# Shaping a minibinder for a carrier domain-containing protein

The target is a carrier domain-containing protein, possibly just one domain of it.

Target sequence: MKKGEILAELKKAIYEVQDLSGEKYFEINEHTIPIGNLPGFDSFRVLETLFIVSTALGLEIEDDINLFISPDENRALQLHEISDRIYKQIK

Starting binder, 66 residues: NPGRKFTLAGFIEAALEAAGNDEKVALKLLQKLAKKGYTAEDLKAIYEATSREEFIEFLKEILASN

Modelled complex:
């Protein structure tokens, strides 16, 4: 699994979640902060996003649902930072 | 049943099983949970308070509901 594949799947999953939730389509990139930059993107949207990414890539994420927030800095993360965290979870 | 720790993998496996391993049905299940007002924190609490089988039955009940 390459890091770039995770980021690409994150982008695709977030677009799908926007569509499923009926939210306005917002253009996203690797610097987008989903919690805070995208309207209606709460912890449930995090769960939906991670469901889509995990099933698309066959990932087993053994962590909690808070991958979109830095536990150390209590800060909402950019997409590339989230993809890095997911990559570190892969065994 | 002692409390068990929530994991994304465990939740995803349960949601897929409740949905008959159909990813589209599992996504509909997640949408129903959101429409019924469940938060991610609610689901984590229910997951940790139940066995795997009890959690799957809860999800099946949600899926069968209107």
């Amino acid at each position: 699994m390459k890091k770039g594949e995770i980021l690409a799947e994150l982008k695709k999953a977030i677009y799908e979640v926007q569509d499923l939730s009926g939210e306005k389509y917002f253009e996203i990139n690797e610097h987008t902060i989903p919690i805070g930059n995208l309207p209606g993107f709460d912890s449930f949207r995090v769960l939906e996003t991670l469901f889509i990414v995990s099933t698309a890539l066959g990932l087993e994420i053994e962590d909690d649902i808070n991958l979109f927030i830095s536990p150390d800095e209590n800060r909402a993360l950019q997409l590339h930072e989230i993809s890095d965290r997911i990559y570190k979870q892969i065994k | 049943n002692p409390g068990r720790k929530f994991t994304l993998a465990g939740f995803i496996e349960a949601a897929l099983e409740a949905a008959g391993n159909d990813e589209k049905v599992a996504l509909k299940l997640l949408q129903k949970l959101a429409k019924k007002g469940y938060t991610a924190e609610d689901l984590k609490a229910i997951y940790e308070a139940t066995s795997r089988e009890e959690f799957i039955e809860f999800l099946k009940e949600i899926l069968a509901s209107n």

The site combines a helical surface, including target F44, L47, E48 and F51, with an acidic loop running from E60 to D64. Nothing here is measured: structures and outcomes alike are computed predictions.

Each step makes replacements in the binder and is compared with the baseline, the best design so far.

## Step 1

True or false: relative to the baseline, F6→Y with L27→A would favor binding.

Prediction: False; the pair is expected to disfavor binding. Binder F6, in a loop, rests against target I65, while L27 in helix 2 meets target F51 and I52. The variant cannot be placed reliably. Alanine may leave too little hydrophobic contact, but neither replacement is tested alone.

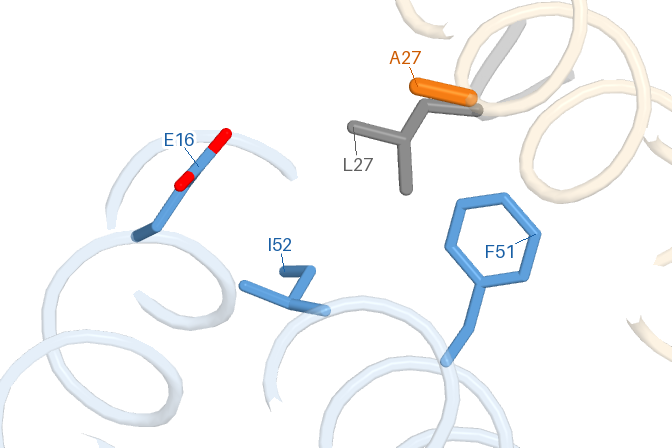
L27→A, overlaid on the earlier pose near target E16, F51 and I52, with the old side chain gray, the new one orange and target residues blue. In every panel, a dashed line is a polar contact in that particular model; the description keeps to bonds found in a majority of the models.

## Step 2

Is the F11→Y, E23→D, L30→R variant predicted to strengthen or weaken binding?

Prediction: To weaken it greatly. Binder F11 in helix 1 contacts target L47. In helix 2, E23 grazes target F51 and T55, and L30 lies against E48 and F51. No dependable pose emerges, perhaps because a hydroxyl and a charge intrude on largely nonpolar contacts.

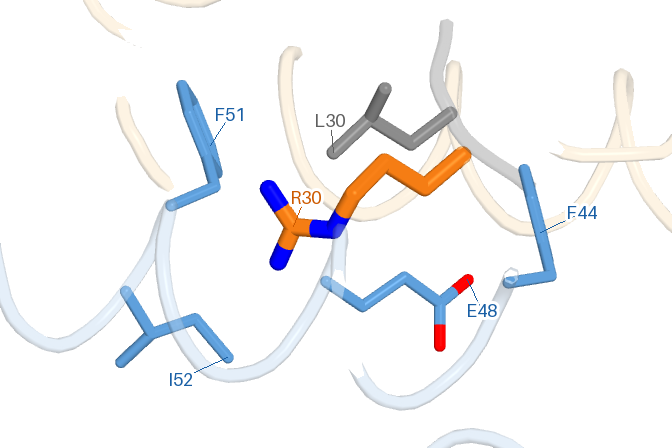
L30→R beside target F44, E48, F51 and I52.

## Step 3

Can E23→R, L27→F and Y38→H be regarded as beneficial for engaging the target?

Prediction: No, they are modelled as detrimental. Binder E23 and the loop residue Y38 only brush the target, whereas L27 sits against target F51 and I52. A rigid ring may fit poorly there, though the new pose is too uncertain to tell.

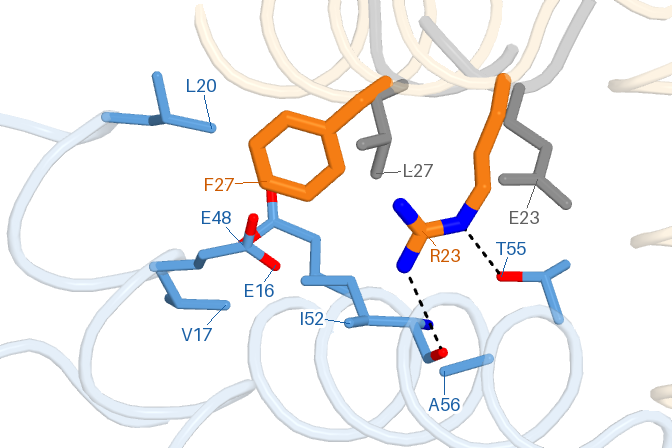
L27→F and E23→R near target L20, E48, I52 and T55.

## Step 4

Is binding better after I12→V, A15→S, L30→V and L33→D, or not?

Prediction: Not. Computed binding is worse. Binder positions 12, 30 and 33 keep their partners, S15 settles against target F51, and V30 and A40 add contact with F44. However, binder L8 loses target D64, I65 and its backbone hydrogen bond to D63. That loosening, or the charge of D33 against target F44, may be the cost.

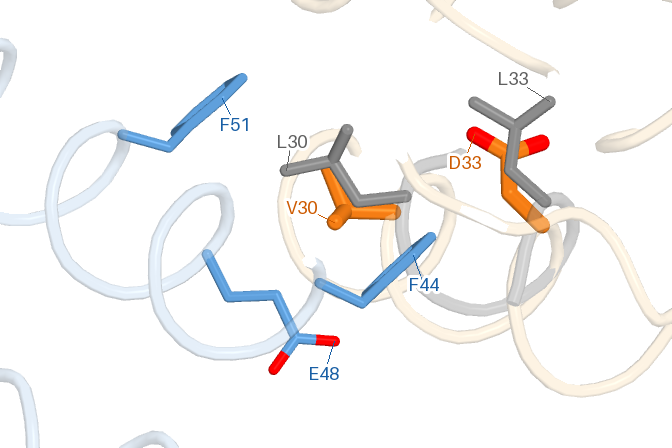
L30→V and L33→D with target F44, E48 and F51.

## Step 5

True or false: L30→Y alone would favor binding.

Prediction: False; it is expected to disfavor binding strongly. Binder L30 fits against target E48 and F51, and with tyrosine the binder finds no convincing placement. This single replacement suggests that the space suits leucine much better than a large ring with a polar tip.

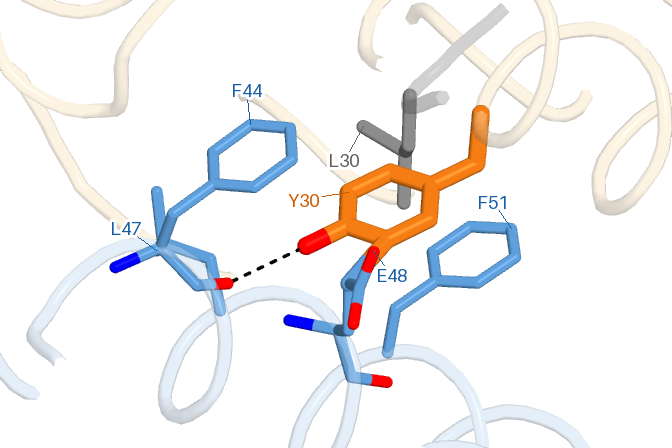
L30→Y among target F44, L47, E48 and F51.

## Step 6

Is A34→N predicted to strengthen or weaken binding?

Prediction: To strengthen it, so N34 joins the baseline. This helix 2 position touches target F44 both before and after, leaving the gain unexplained by the contacts. Possibly the amide suits the polar surroundings of nearby target R45.

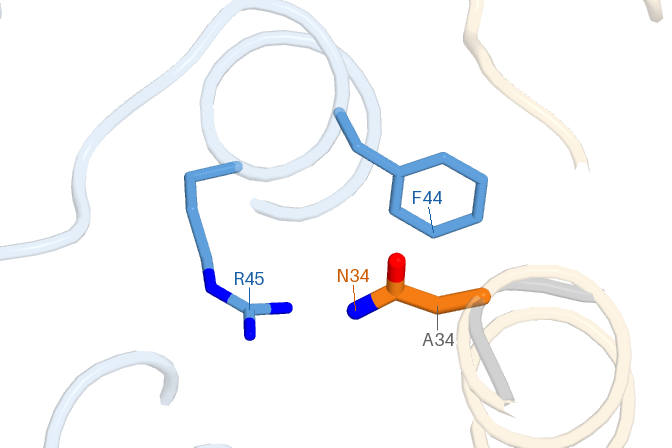
A34→N beside target F44 and R45.

## Step 7

Can E23→Q, Y38→I and K44→R be considered beneficial?

Prediction: No, they lower predicted binding. In this baseline, binder E23 contacts target F51 and hydrogen-bonds to T55; glutamine scarcely reaches either. Position 38 stays marginal. In helix 3, R44 does not keep lysine's salt bridge to target D64, despite sharing its charge. Binder T7 and L8 also lose contacts with the acidic loop, so several losses may add up.

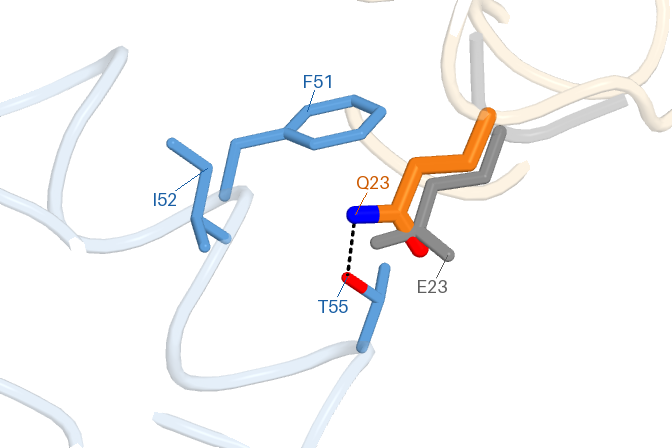
E23→Q near target F51, I52 and T55.

## Step 8

Is binding better after A9→I, E23→D, L33→F and Y38→M, or not?

Prediction: Not. Modelled binding is far worse. Binder A9 in helix 1 touches target E60 and shares a backbone hydrogen bond with I61, while binder L33 meets target F44. Added bulk could disturb either spot, but without a trustworthy pose the cause stays open.

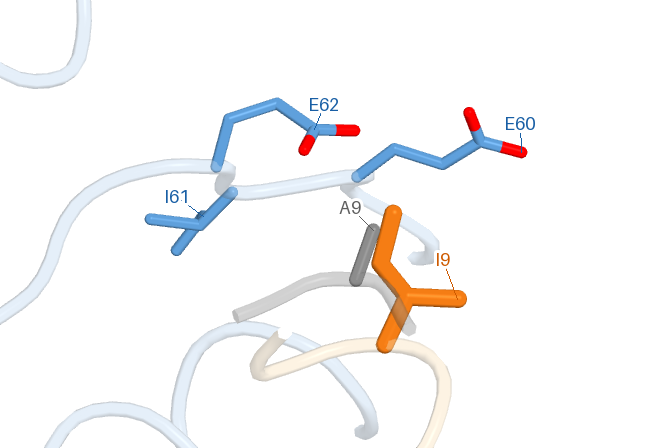
A9→I alongside target E60, I61 and E62.

## Step 9

True or false: L8→K, Q31→Y, Y38→Q and A40→E would favor binding.

Prediction: False; predicted binding falls sharply. Binder L8 nestles among target L50, I61 and I65, Q31 hydrogen-bonds to the backbone of target L20, and A40 touches target S43. The variant has no reliable pose. Burying lysine's charge among hydrophobic residues is one plausible cause.

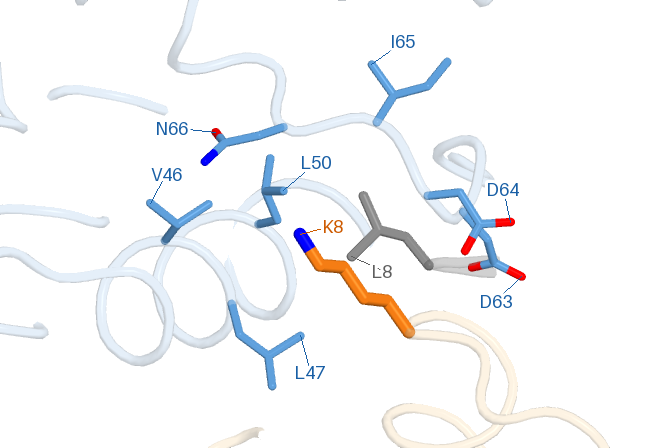
L8→K near target L47, L50, D63, D64 and I65.

## Step 10

Are A15→V and Q31→R predicted to strengthen or weaken binding?

Prediction: To strengthen it, and both are carried forward. Binder position 15 still only skims target F51. In helix 2, Q31's hydrogen bond to target L20 gives way to a network: R31 lies against L20 and S21, hydrogen-bonds to S21 and the V17 backbone, and forms a salt bridge with E48. These may outweigh repulsion from target R45, although valine could also contribute.

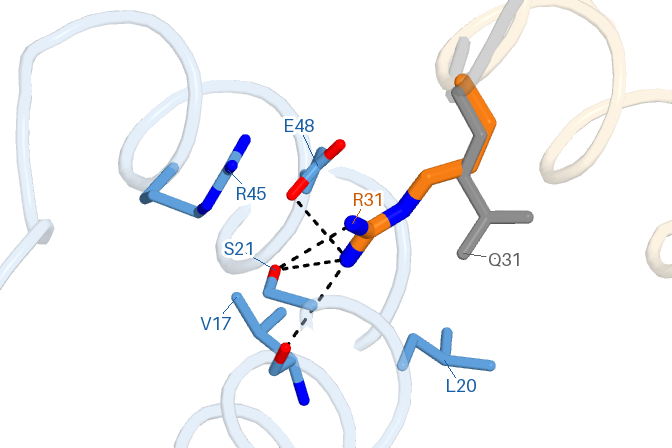
Q31→R with target V17, L20, S21, R45 and E48.

## Step 11

Can F11→M, A26→R and A40→W be regarded as helpful?

Prediction: No, they are computed to be highly detrimental. Binder F11 contacts target L47, A26 sits against F51, and A40 against S43 and L47. The new arrangement is uncertain, but putting very large side chains where alanines already touch the target probably crowds the interface.

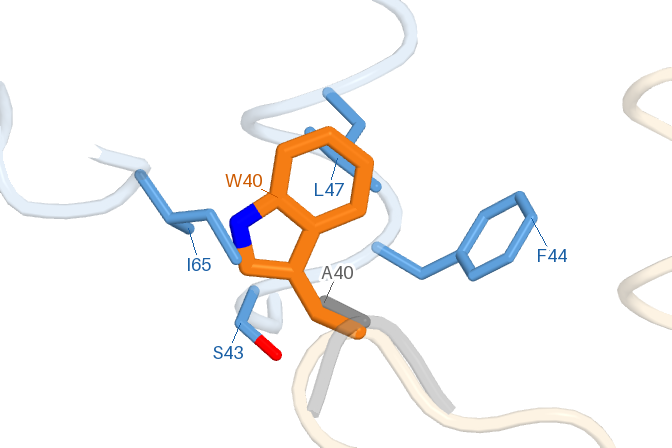
A40→W, overlaid on the earlier pose, with target S43, F44, L47 and I65.

## Step 12

Is binding better after N1→S and A9→R, or not?

Prediction: Not. It is expected to be worse. Binder position 1 makes no lasting contact either way. R9 gains a salt bridge with target E60, and binder E13 no longer sits near that like charge, but the backbone hydrogen bond to target I61 disappears. These mixed changes do not clearly explain the decline.

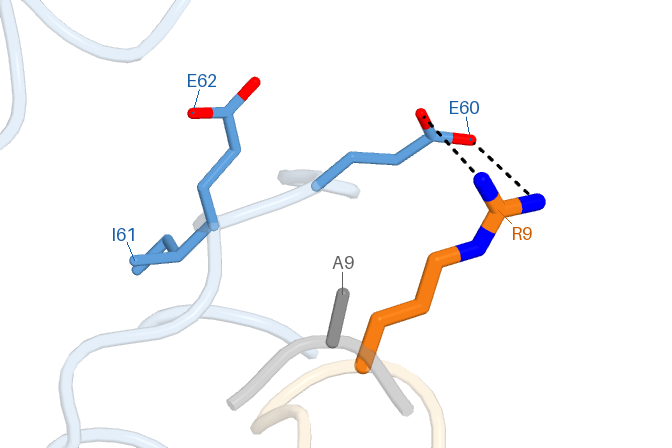
A9→R beside target E60, I61 and E62.

## Step 13

True or false: L16→F, E23→V, A40→L and L43→F would favor binding.

Prediction: False; modelled binding is much weaker. Binder L16 meets target F51, while A40 and L43 in helix 3 cover target S43, F44 and L47. All three grow, and no credible pose results. Overfilling is a reasonable guess, since hydrophobic bulk helps only where it fits.

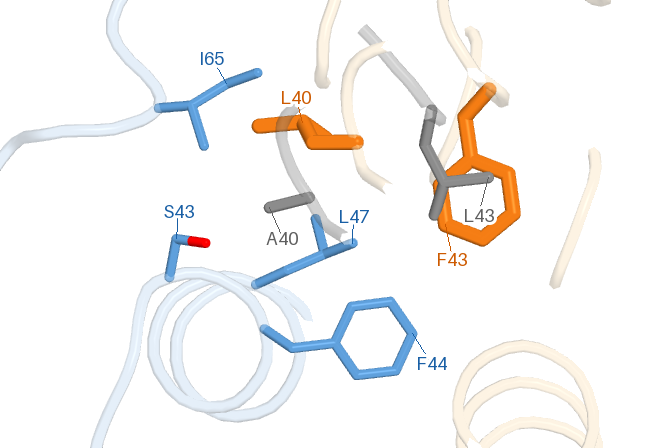
A40→L and L43→F near target S43, F44, L47 and I65.

## Step 14

Is the A9→V, Y38→Q, A40→E, L43→Y variant predicted to strengthen or weaken binding?

Prediction: To weaken it severely. Its contacts cannot be assigned with confidence. Branched valine may disturb the backbone pairing with target I61, while glutamate and tyrosine bring polarity and bulk to positions facing target L47 and F44.

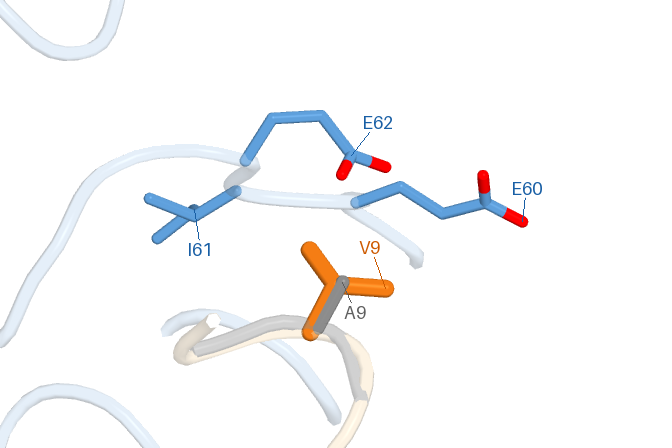
A9→V, overlaid on the earlier pose, with target E60, I61 and E62.

## Step 15

Can A9→R, E23→A, A26→G and A40→V be regarded as beneficial?

Prediction: Yes, computed binding improves, and all four enter the baseline. Binder V40 touches target S43 and F44, R9 forms a salt bridge with E60, A23 stays peripheral, and G26 eases off F51. Binder V15, L16 and L27 gain contact with target F51, T55 and E48, respectively.

In exchange, binder T7 and L33 lose contacts, and the backbone bonds to target I61 and D63 go. Since A9→R also appears in the unfavorable step 12, its companions may make the difference, perhaps by letting the helices resettle.

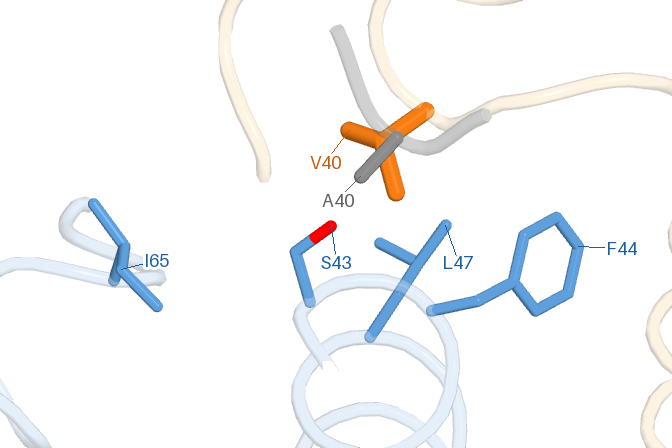
A40→V with target S43, F44, L47 and I65.

## Step 16

Is binding better after F6→H, T7→S and G10→K, or not?

Prediction: Better, yes, as modelled, and all three are kept. Binder S7 hydrogen-bonds to target E62, which threonine only grazes. H6 gives up a faint contact with target D64, and position 10 still has no stable partner. The new bond may help, as may lysine's distant attraction to the acidic loop.

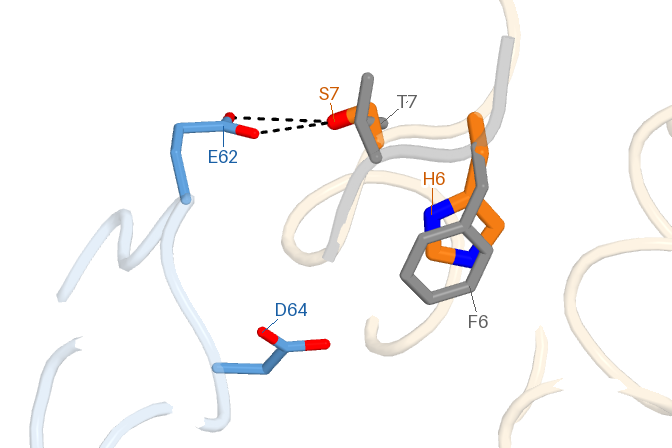
T7→S and F6→H near target E62 and D64.

## What this target wants from a binder

The best design combines steps 6, 10, 15 and 16. It has a confidently modelled interface and is predicted to bind far better than the start.

Final sequence: NPGRKHSLRKFIEAVLEAAGNDAKVGLKLLRKLNKKGYTVEDLKAIYEATSREEFIEFLKEILASN

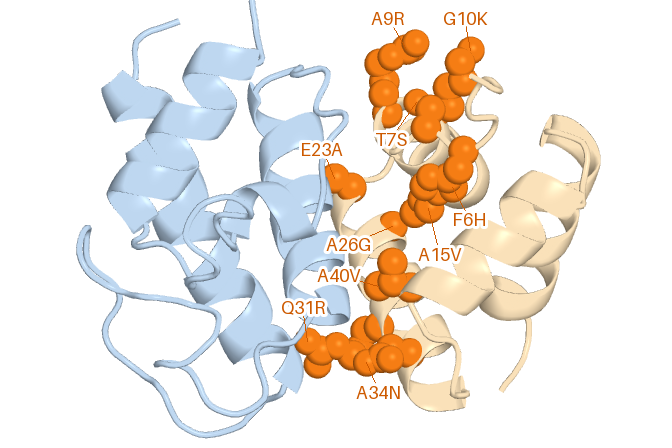
The final complex, with the target pale blue, the binder pale orange and side chains that differ from the start as orange spheres.

The predictions favor aliphatic side chains around target F51, supplied by binder I12, V15, L16, L27 and L30. Hydrophobic F11, V40 and L43 cover target F44 and L47, and L8 lies against the target loop at I61.

They also favor polar partners around this core. In the final model, binder S7 hydrogen-bonds to target E62 and R9 forms a salt bridge with it, R31 engages target S21 and E48, and N34 hydrogen-bonds to target R45.

They disfavor tyrosine at binder position 30. Less certainly, because these replacements come in groups, they argue against charge at 8, 30, 33 or 40, large side chains at 26 or 40, and aromatic rings in place of L27 or L43.